Side-chain replacements in a minibinder against HdeA

The target is the acid stress chaperone HdeA from Alphaproteobacteria, and the binder is a helical miniprotein of 65 residues. All structures and effects on binding described here are computed predictions, not measurements.

Target sequence: MPMRNSLFVLLSLVMAAGAASAEEASVDLAGIGGRTCAYWLSSRDHRQEGTVWIYGFWSGLNYVAVSSQQDQSKANDATMIAAVEAACKGKPSRILATAAWSAYIDSSGK

Starting binder: SAMPWFNLFAPSESGAKFFVEQFSEEKTRKFFSKEDLKEWGEAFKEQYKDNPELVKKFLAILAKS

Co-folded model of the target and the binder:
């Protein structure tokens, strides 16, 4: 899960030494992206963890989009989370990362 | 080129599997140019030559574009 040369969130987890965050009860930001949408939406703590994960994921995608000379998402924070939540409510059994990717593609201006 | 996208997902097997699964959706394939997809097919074959099942799955999905 930790990676240095991918999304910032994923890179942090590849490094293994980056497990020092304590303020969110040591939540594994890369781990919840691999959980279902239902899991993300199942509790306040999971929603908070997944929301932070989504921020990192979309920020990394925007960085890569700009690096590839492609349009980046113009969604603000609230629009970003609402789009992923809507995607998740439509198919609660799918993986959070998949819902976040799907919503990102829809929001990129294409 | 879209190599930054390839370099985002492909370095790890779990990232590569995630990436391959997203390409089952037409809108993911349309987000990228056909030239990008061709370039990735070649890079993916080289990087994951030790996982031919994954490579076969990806190439089959790309053939739909």

The site lies mainly on two helical stretches of HdeA, F57 to S68 and A97 to D106, bordered by loops. It mixes nonpolar side chains such as L61, V64 and W101 with polar ones such as Q70 and S102. The starting design, which is the first lead, meets it chiefly through helices 1 to 3.

1. The replacement F18T is predicted to diminish binding. In binder helix 2, F18 rests against the target's F57, A97 and T98, whereas the variant cannot be placed reliably. Threonine is probably too short and polar to cover this surface. The starting design remains the current lead.

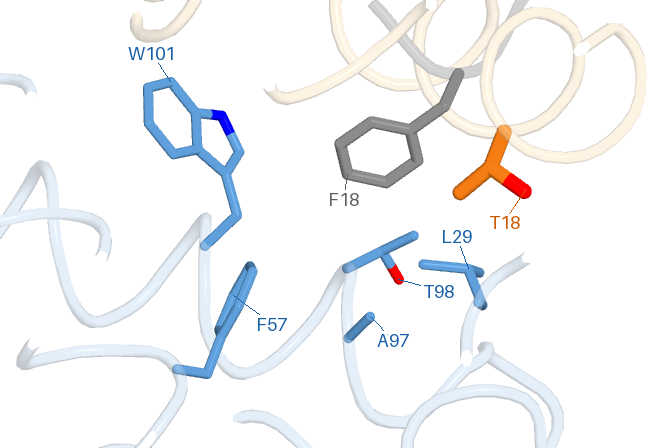
F18T near target L29, F57, A97, T98 and W101, with the old side chain gray, the new one orange and target residues blue. Here and below, any dashes link polar atoms that lie close in one sampled model; the description keeps to bonds found in a majority of the models.

2. With F31P, predicted binding is sharply diminished, and the replacement is dropped. F31, in helix 3, lies against target I105 and K110 and forms a backbone hydrogen bond with the latter. No dependable pose emerges with proline, which lacks an amide hydrogen and may distort the helix.

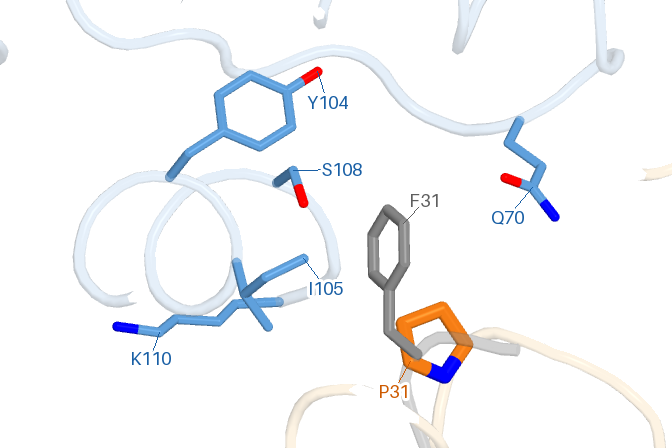
F31P with target Q70, Y104, I105, S108 and K110.

3. W5F is predicted to boost binding. In helix 1, tryptophan touches target L61, V64, A65, Q70 and W101 and hydrogen-bonds to S68 and Q70. Phenylalanine gives up those bonds and sits against V64, A65, S68 and Q70. Meanwhile binder F9 gains target F57 and L61, and binder F18 gains W101, suggesting that the smaller ring lets other aromatics settle in. This variant becomes the current lead.

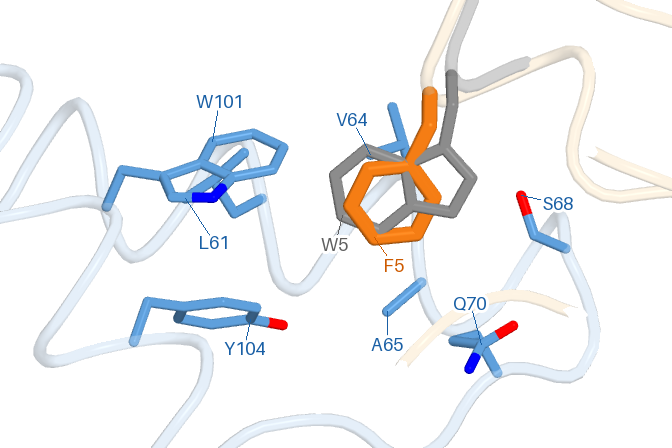
W5F with target L61, V64, A65, S68, Q70, W101 and Y104.

4. Together, F18Y and F31H are predicted to diminish binding greatly. In the current lead, F18 covers target L29, F57, A97, T98 and W101, while F31 contacts Q70, I105 and S108. Both new rings are more polar, but the variant's placement is uncertain and neither can be blamed individually. Neither is kept.

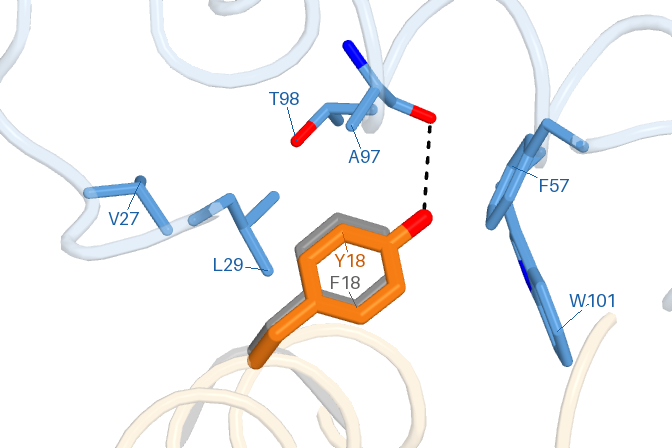
F18Y with target V27, L29, F57, A97, T98 and W101.

5. Pairing P4T with Q22I brings a large predicted drop in binding, so the current lead stands. In helix 1, P4 touches target V64, S67 and S68, but threonine retains only V64. In helix 2, isoleucine still meets target W101 but cannot make glutamine's hydrogen bond to T98. The binder shifts, and its F5 leaves A65, S68 and Q70. Either replacement could be responsible.

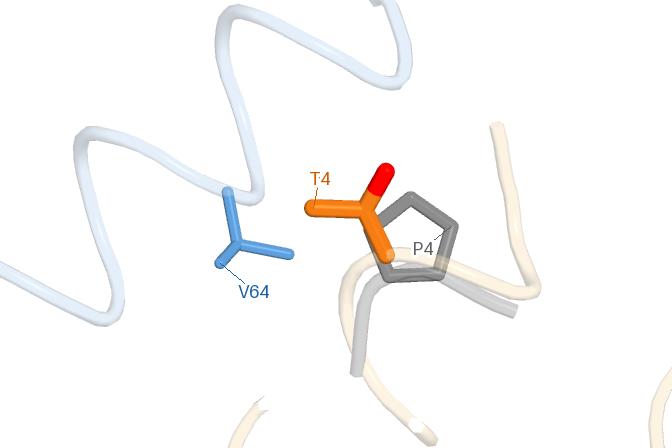
P4T beside target V64, with the old binder superposed on the new pose.

6. F31L is predicted to diminish binding severely and is set aside. Phenylalanine lies against target Q70, I105 and S108, with a backbone hydrogen bond to Q70; leucine yields no trustworthy arrangement. Since leucine suits helices and is nonpolar, those properties alone seem insufficient here, perhaps because it has less reach.

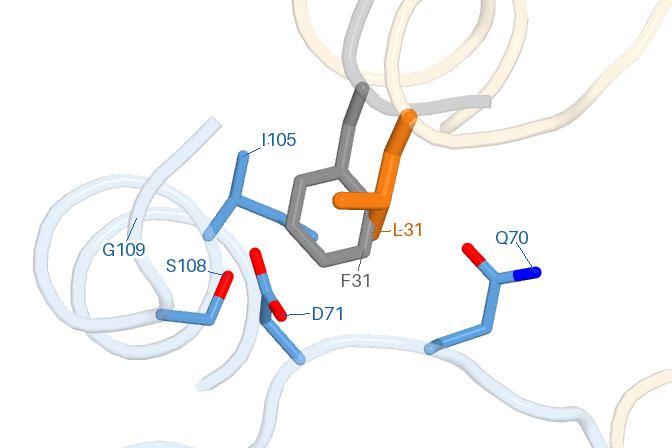
F31L with target Q70, D71, I105, S108 and G109.

7. For T28W, the prediction is strongly diminished binding. Threonine in helix 3 both touches and hydrogen-bonds to target W101. The variant has no well-defined position, plausibly because a bulky indole crowds a space suited to a small hydroxyl-bearing side chain. T28 stays.

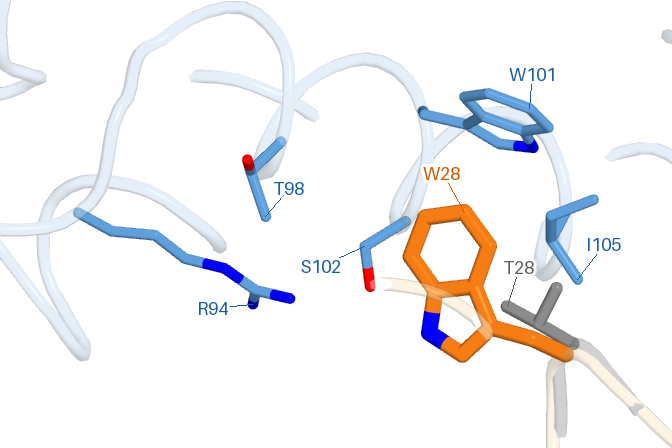
T28W with target R94, T98, W101, S102 and I105.

8. F19M is predicted to diminish binding and is not adopted. The helix 2 phenylalanine leans on target W101, whereas methionine makes no persistent contact. Binder F5 picks up W101, but binder F31 loses its backbone bond to target Q70. A flexible chain appears to be a poor substitute for the ring.

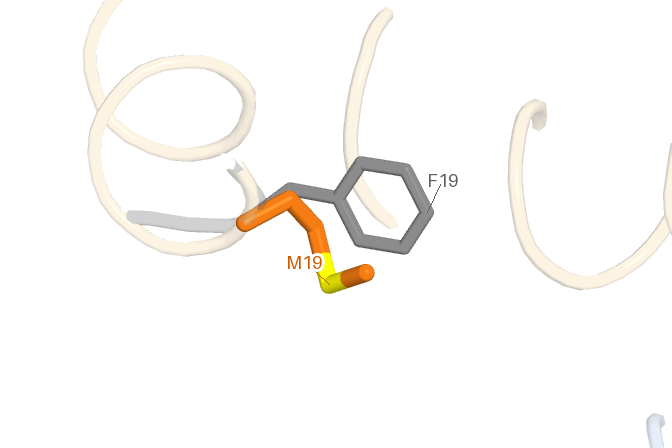
F19M, with the old binder superposed on the new pose and no target residue near enough to draw.

9. Predicted binding falls steeply with F32A. From the loop after helix 3, F32 reaches target Q70 and W101. With alanine the complex is not modelled convincingly, possibly because a methyl group leaves the ring's space empty. The current lead is unchanged.

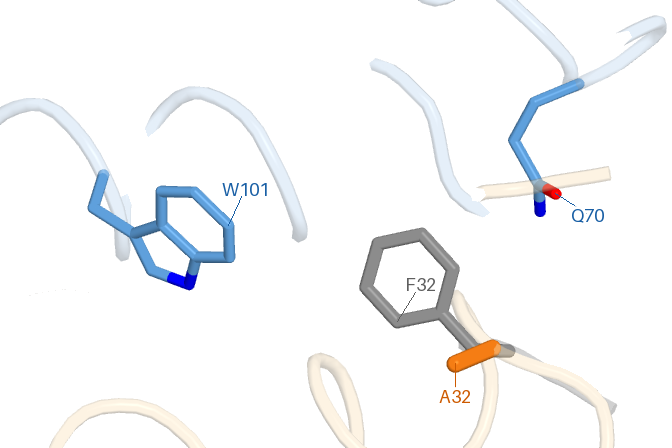
F32A with target Q70 and W101, the variant superposed on the earlier pose.

10. F31R is predicted to boost binding. Arginine preserves phenylalanine's contact with target I105, gives up S108, and hydrogen-bonds to Q70 and the backbone of D71. Its long chain probably serves the nonpolar neighbour while its tip satisfies the polar loop, a combination that proline and leucine lack. Binder E25 and D36 gain hydrogen bonds to target S102 and Q70, respectively, and binder F32 trades W101 for I105. The current lead now carries W5F and F31R.

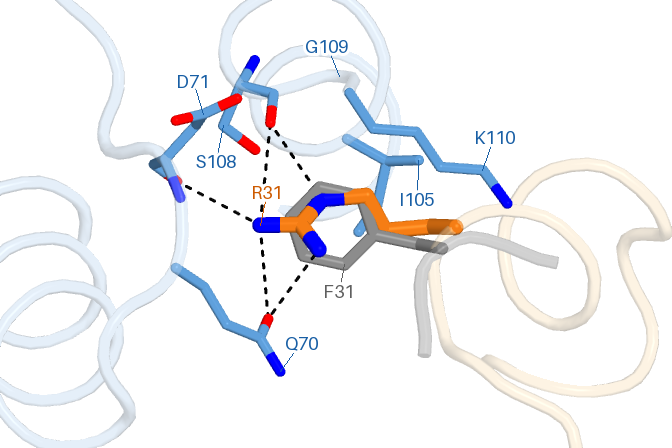
F31R with target Q70, D71, I105, S108, G109 and K110.

11. F18M is predicted to diminish binding heavily, and F18 is retained. Its ring spans target V27, L29, F57, A97, T98 and W101, while the methionine variant finds no reliable fit. Taken with the threonine result, this suggests that the patch needs a broad, rigid side chain.

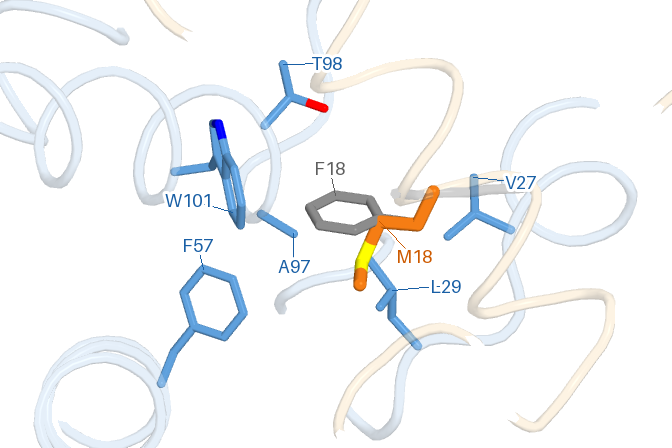
F18M with target V27, L29, F57, A97, T98 and W101, the variant superposed on the earlier pose.

12. Combining F9T and Q22D greatly diminishes predicted binding. In helix 1, F9 nestles against target F57, L61 and W101, while binder Q22 touches T98 and W101 and hydrogen-bonds to T98. Both side chains become shorter, and one becomes charged. The resulting pose is uncertain and the effects cannot be separated, so both replacements are discarded.

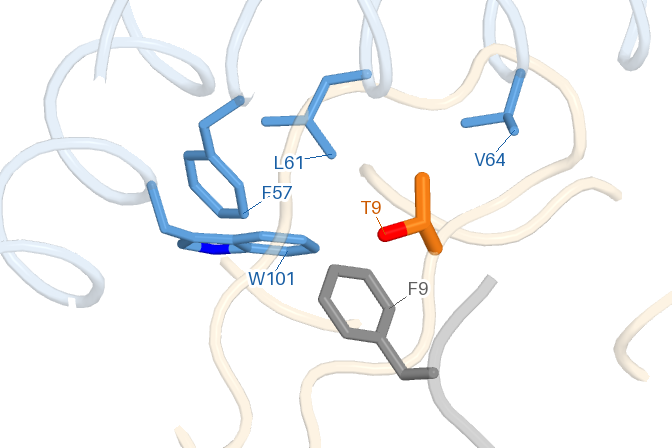
F9T with target F57, L61, V64 and W101, the variant superposed on the earlier pose.

13. W40F leaves predicted binding about the same. Neither ring at this helix 4 position engages the target consistently, which may explain the tolerance, although binder F32 loses its contact with target I105. The current lead is retained.

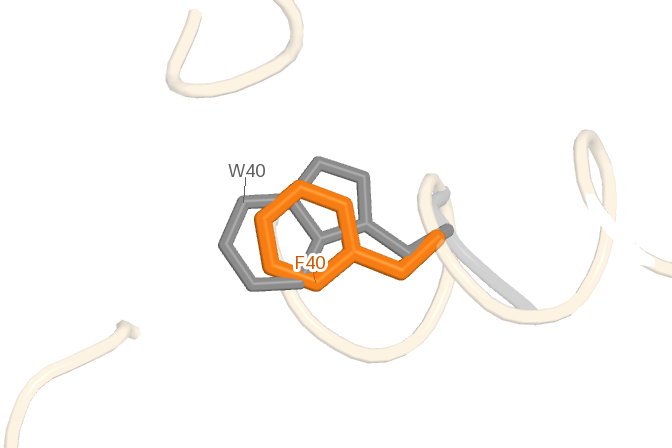
W40F, with no target residue near enough to draw.

14. F19M, now in the lead containing R31, is predicted to diminish binding drastically. Methionine again fails to hold phenylalanine's contact with target W101. This time the binder moves, separating its P4 from target V64, its S14 from D28 and its E25 from S102. F19 may help orient the whole binder, and it stays.

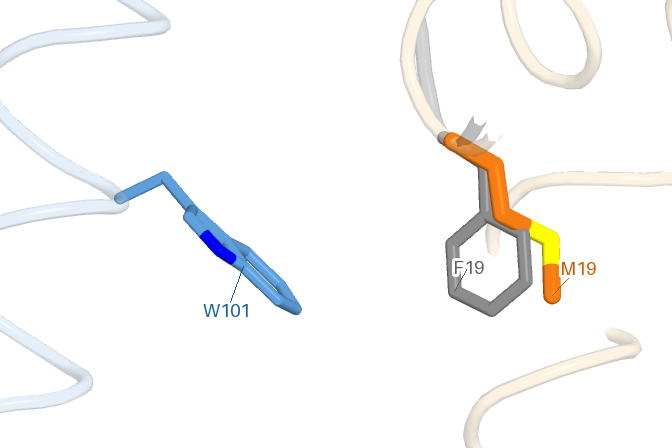
F19M beside target W101.

15. W40F with K64L is predicted to boost binding. Neither binder position, in helices 4 and 5, has lasting target contact before or after. Binder E25 gains a salt bridge to target R94, while binder F32 loses I105. Since W40F alone is neutral, the benefit appears to come from K64L or the pairing, perhaps indirectly through the fold. Both pass into the current lead.

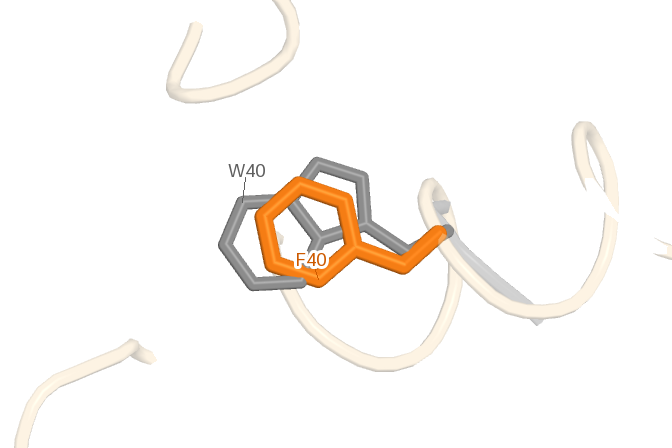
W40F, without any target residue close enough to show.

16. The prediction for F6V is diminished binding, and it is not carried forward. Neither side chain at this helix 1 position holds on to the target, yet its neighbours rearrange. Binder S1, F5 and L8 gain contacts, but P4 loses target S68, F9 loses L61, and E25 loses its salt bridge to R94. F6 may support the helix from outside the interface.

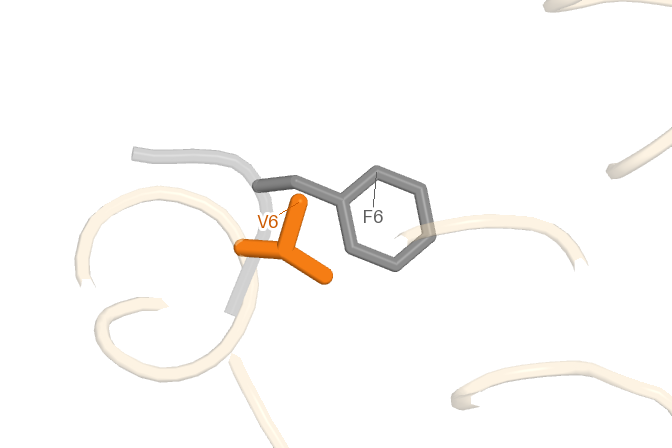
F6V, with no target residue in drawing range.

17. A2R with F5L is predicted to diminish binding substantially. Near the binder's N-terminus, arginine rests on target Q70, which alanine only grazes. Leucine keeps target V64 but loses phenylalanine's contacts with A65 and S68. Despite small gains elsewhere, binder E25 loses its bonds to target R94 and S102. Poorer helix 1 packing is a plausible cause, but neither replacement is tested alone, and both are dropped.

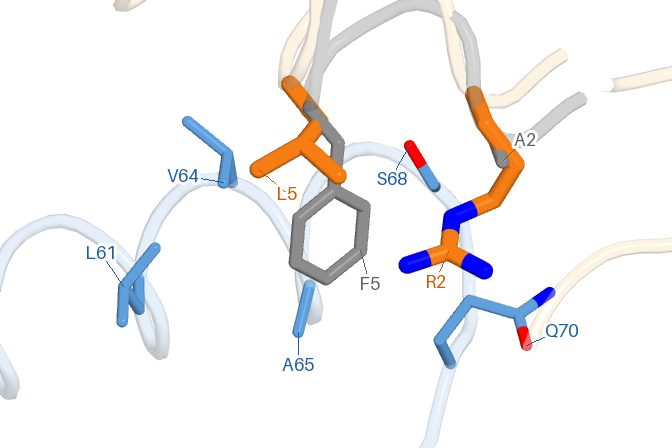
F5L and A2R with target L61, V64, A65, S68 and Q70.

18. S1T and F9Y together produce a large predicted loss of binding. Like serine, the terminal threonine merely brushes target S68. Tyrosine keeps target L61 and W101 but loses F57; binder F5 gains L61, and binder F18 loses T98. The added hydroxyl may suit this nonpolar patch poorly, though S1T could also contribute. The current lead stands.

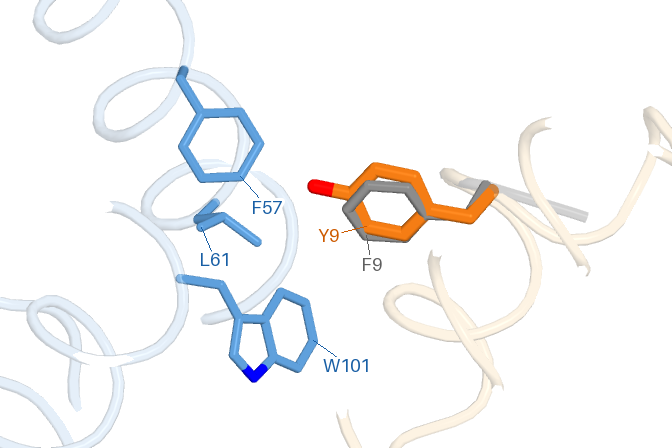
F9Y with target F57, L61 and W101.

19. S1L is predicted to diminish binding sharply and is not kept. Where the terminal serine skims target S68, leucine forms a backbone hydrogen bond to it, and binder F5 gains target Q70. These added contacts do not explain the decline.

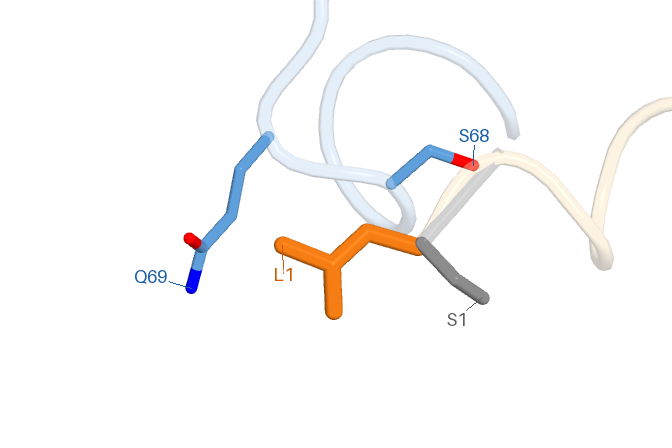
S1L with target S68 and Q69.

The best design is variant 15, which carries W5F, F31R, W40F and K64L. Its interface is modelled with confidence, and it is predicted to bind far better than the starting design.

Final binder: SAMPFFNLFAPSESGAKFFVEQFSEEKTRKRFSKEDLKEFGEAFKEQYKDNPELVKKFLAILALS

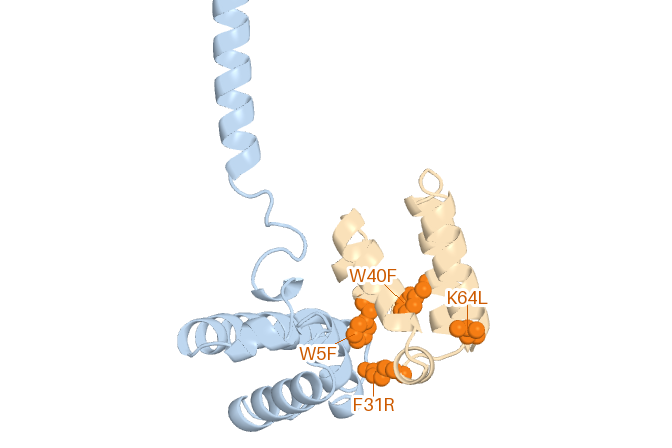
The final complex, with the target pale blue, the binder pale orange and side chains that differ from the start as orange spheres.

The predictions favor a binder that covers HdeA's nonpolar surface with phenylalanines. F18 spreads over the patch around target F57 and A97, F19 meets W101, and F9 spans F57, L61 and W101. Along target V64 to S68, phenylalanine is preferred to tryptophan at binder position 5, flanked by P4 and L8.

At the polar border, the predictions favor arginine at binder position 31, linking target I105 with Q70 and D71, and a small threonine at 28, bonded to W101. In the final model, binder Q22 rests on target T98 and W101, E25 pairs with R94 and S102, and K27 with S102 and D106, although their individual contributions are not isolated. Away from the interface, F40 and L64 are favored as a pair.

The predictions argue against replacing binder F18 or F19 with methionine, shrinking F6, F18 or F32, placing proline or leucine at 31, putting tryptophan at 28, or using leucine at position 1. Evidence against changing P4, F9 and Q22 is less direct, because it comes only from paired replacements.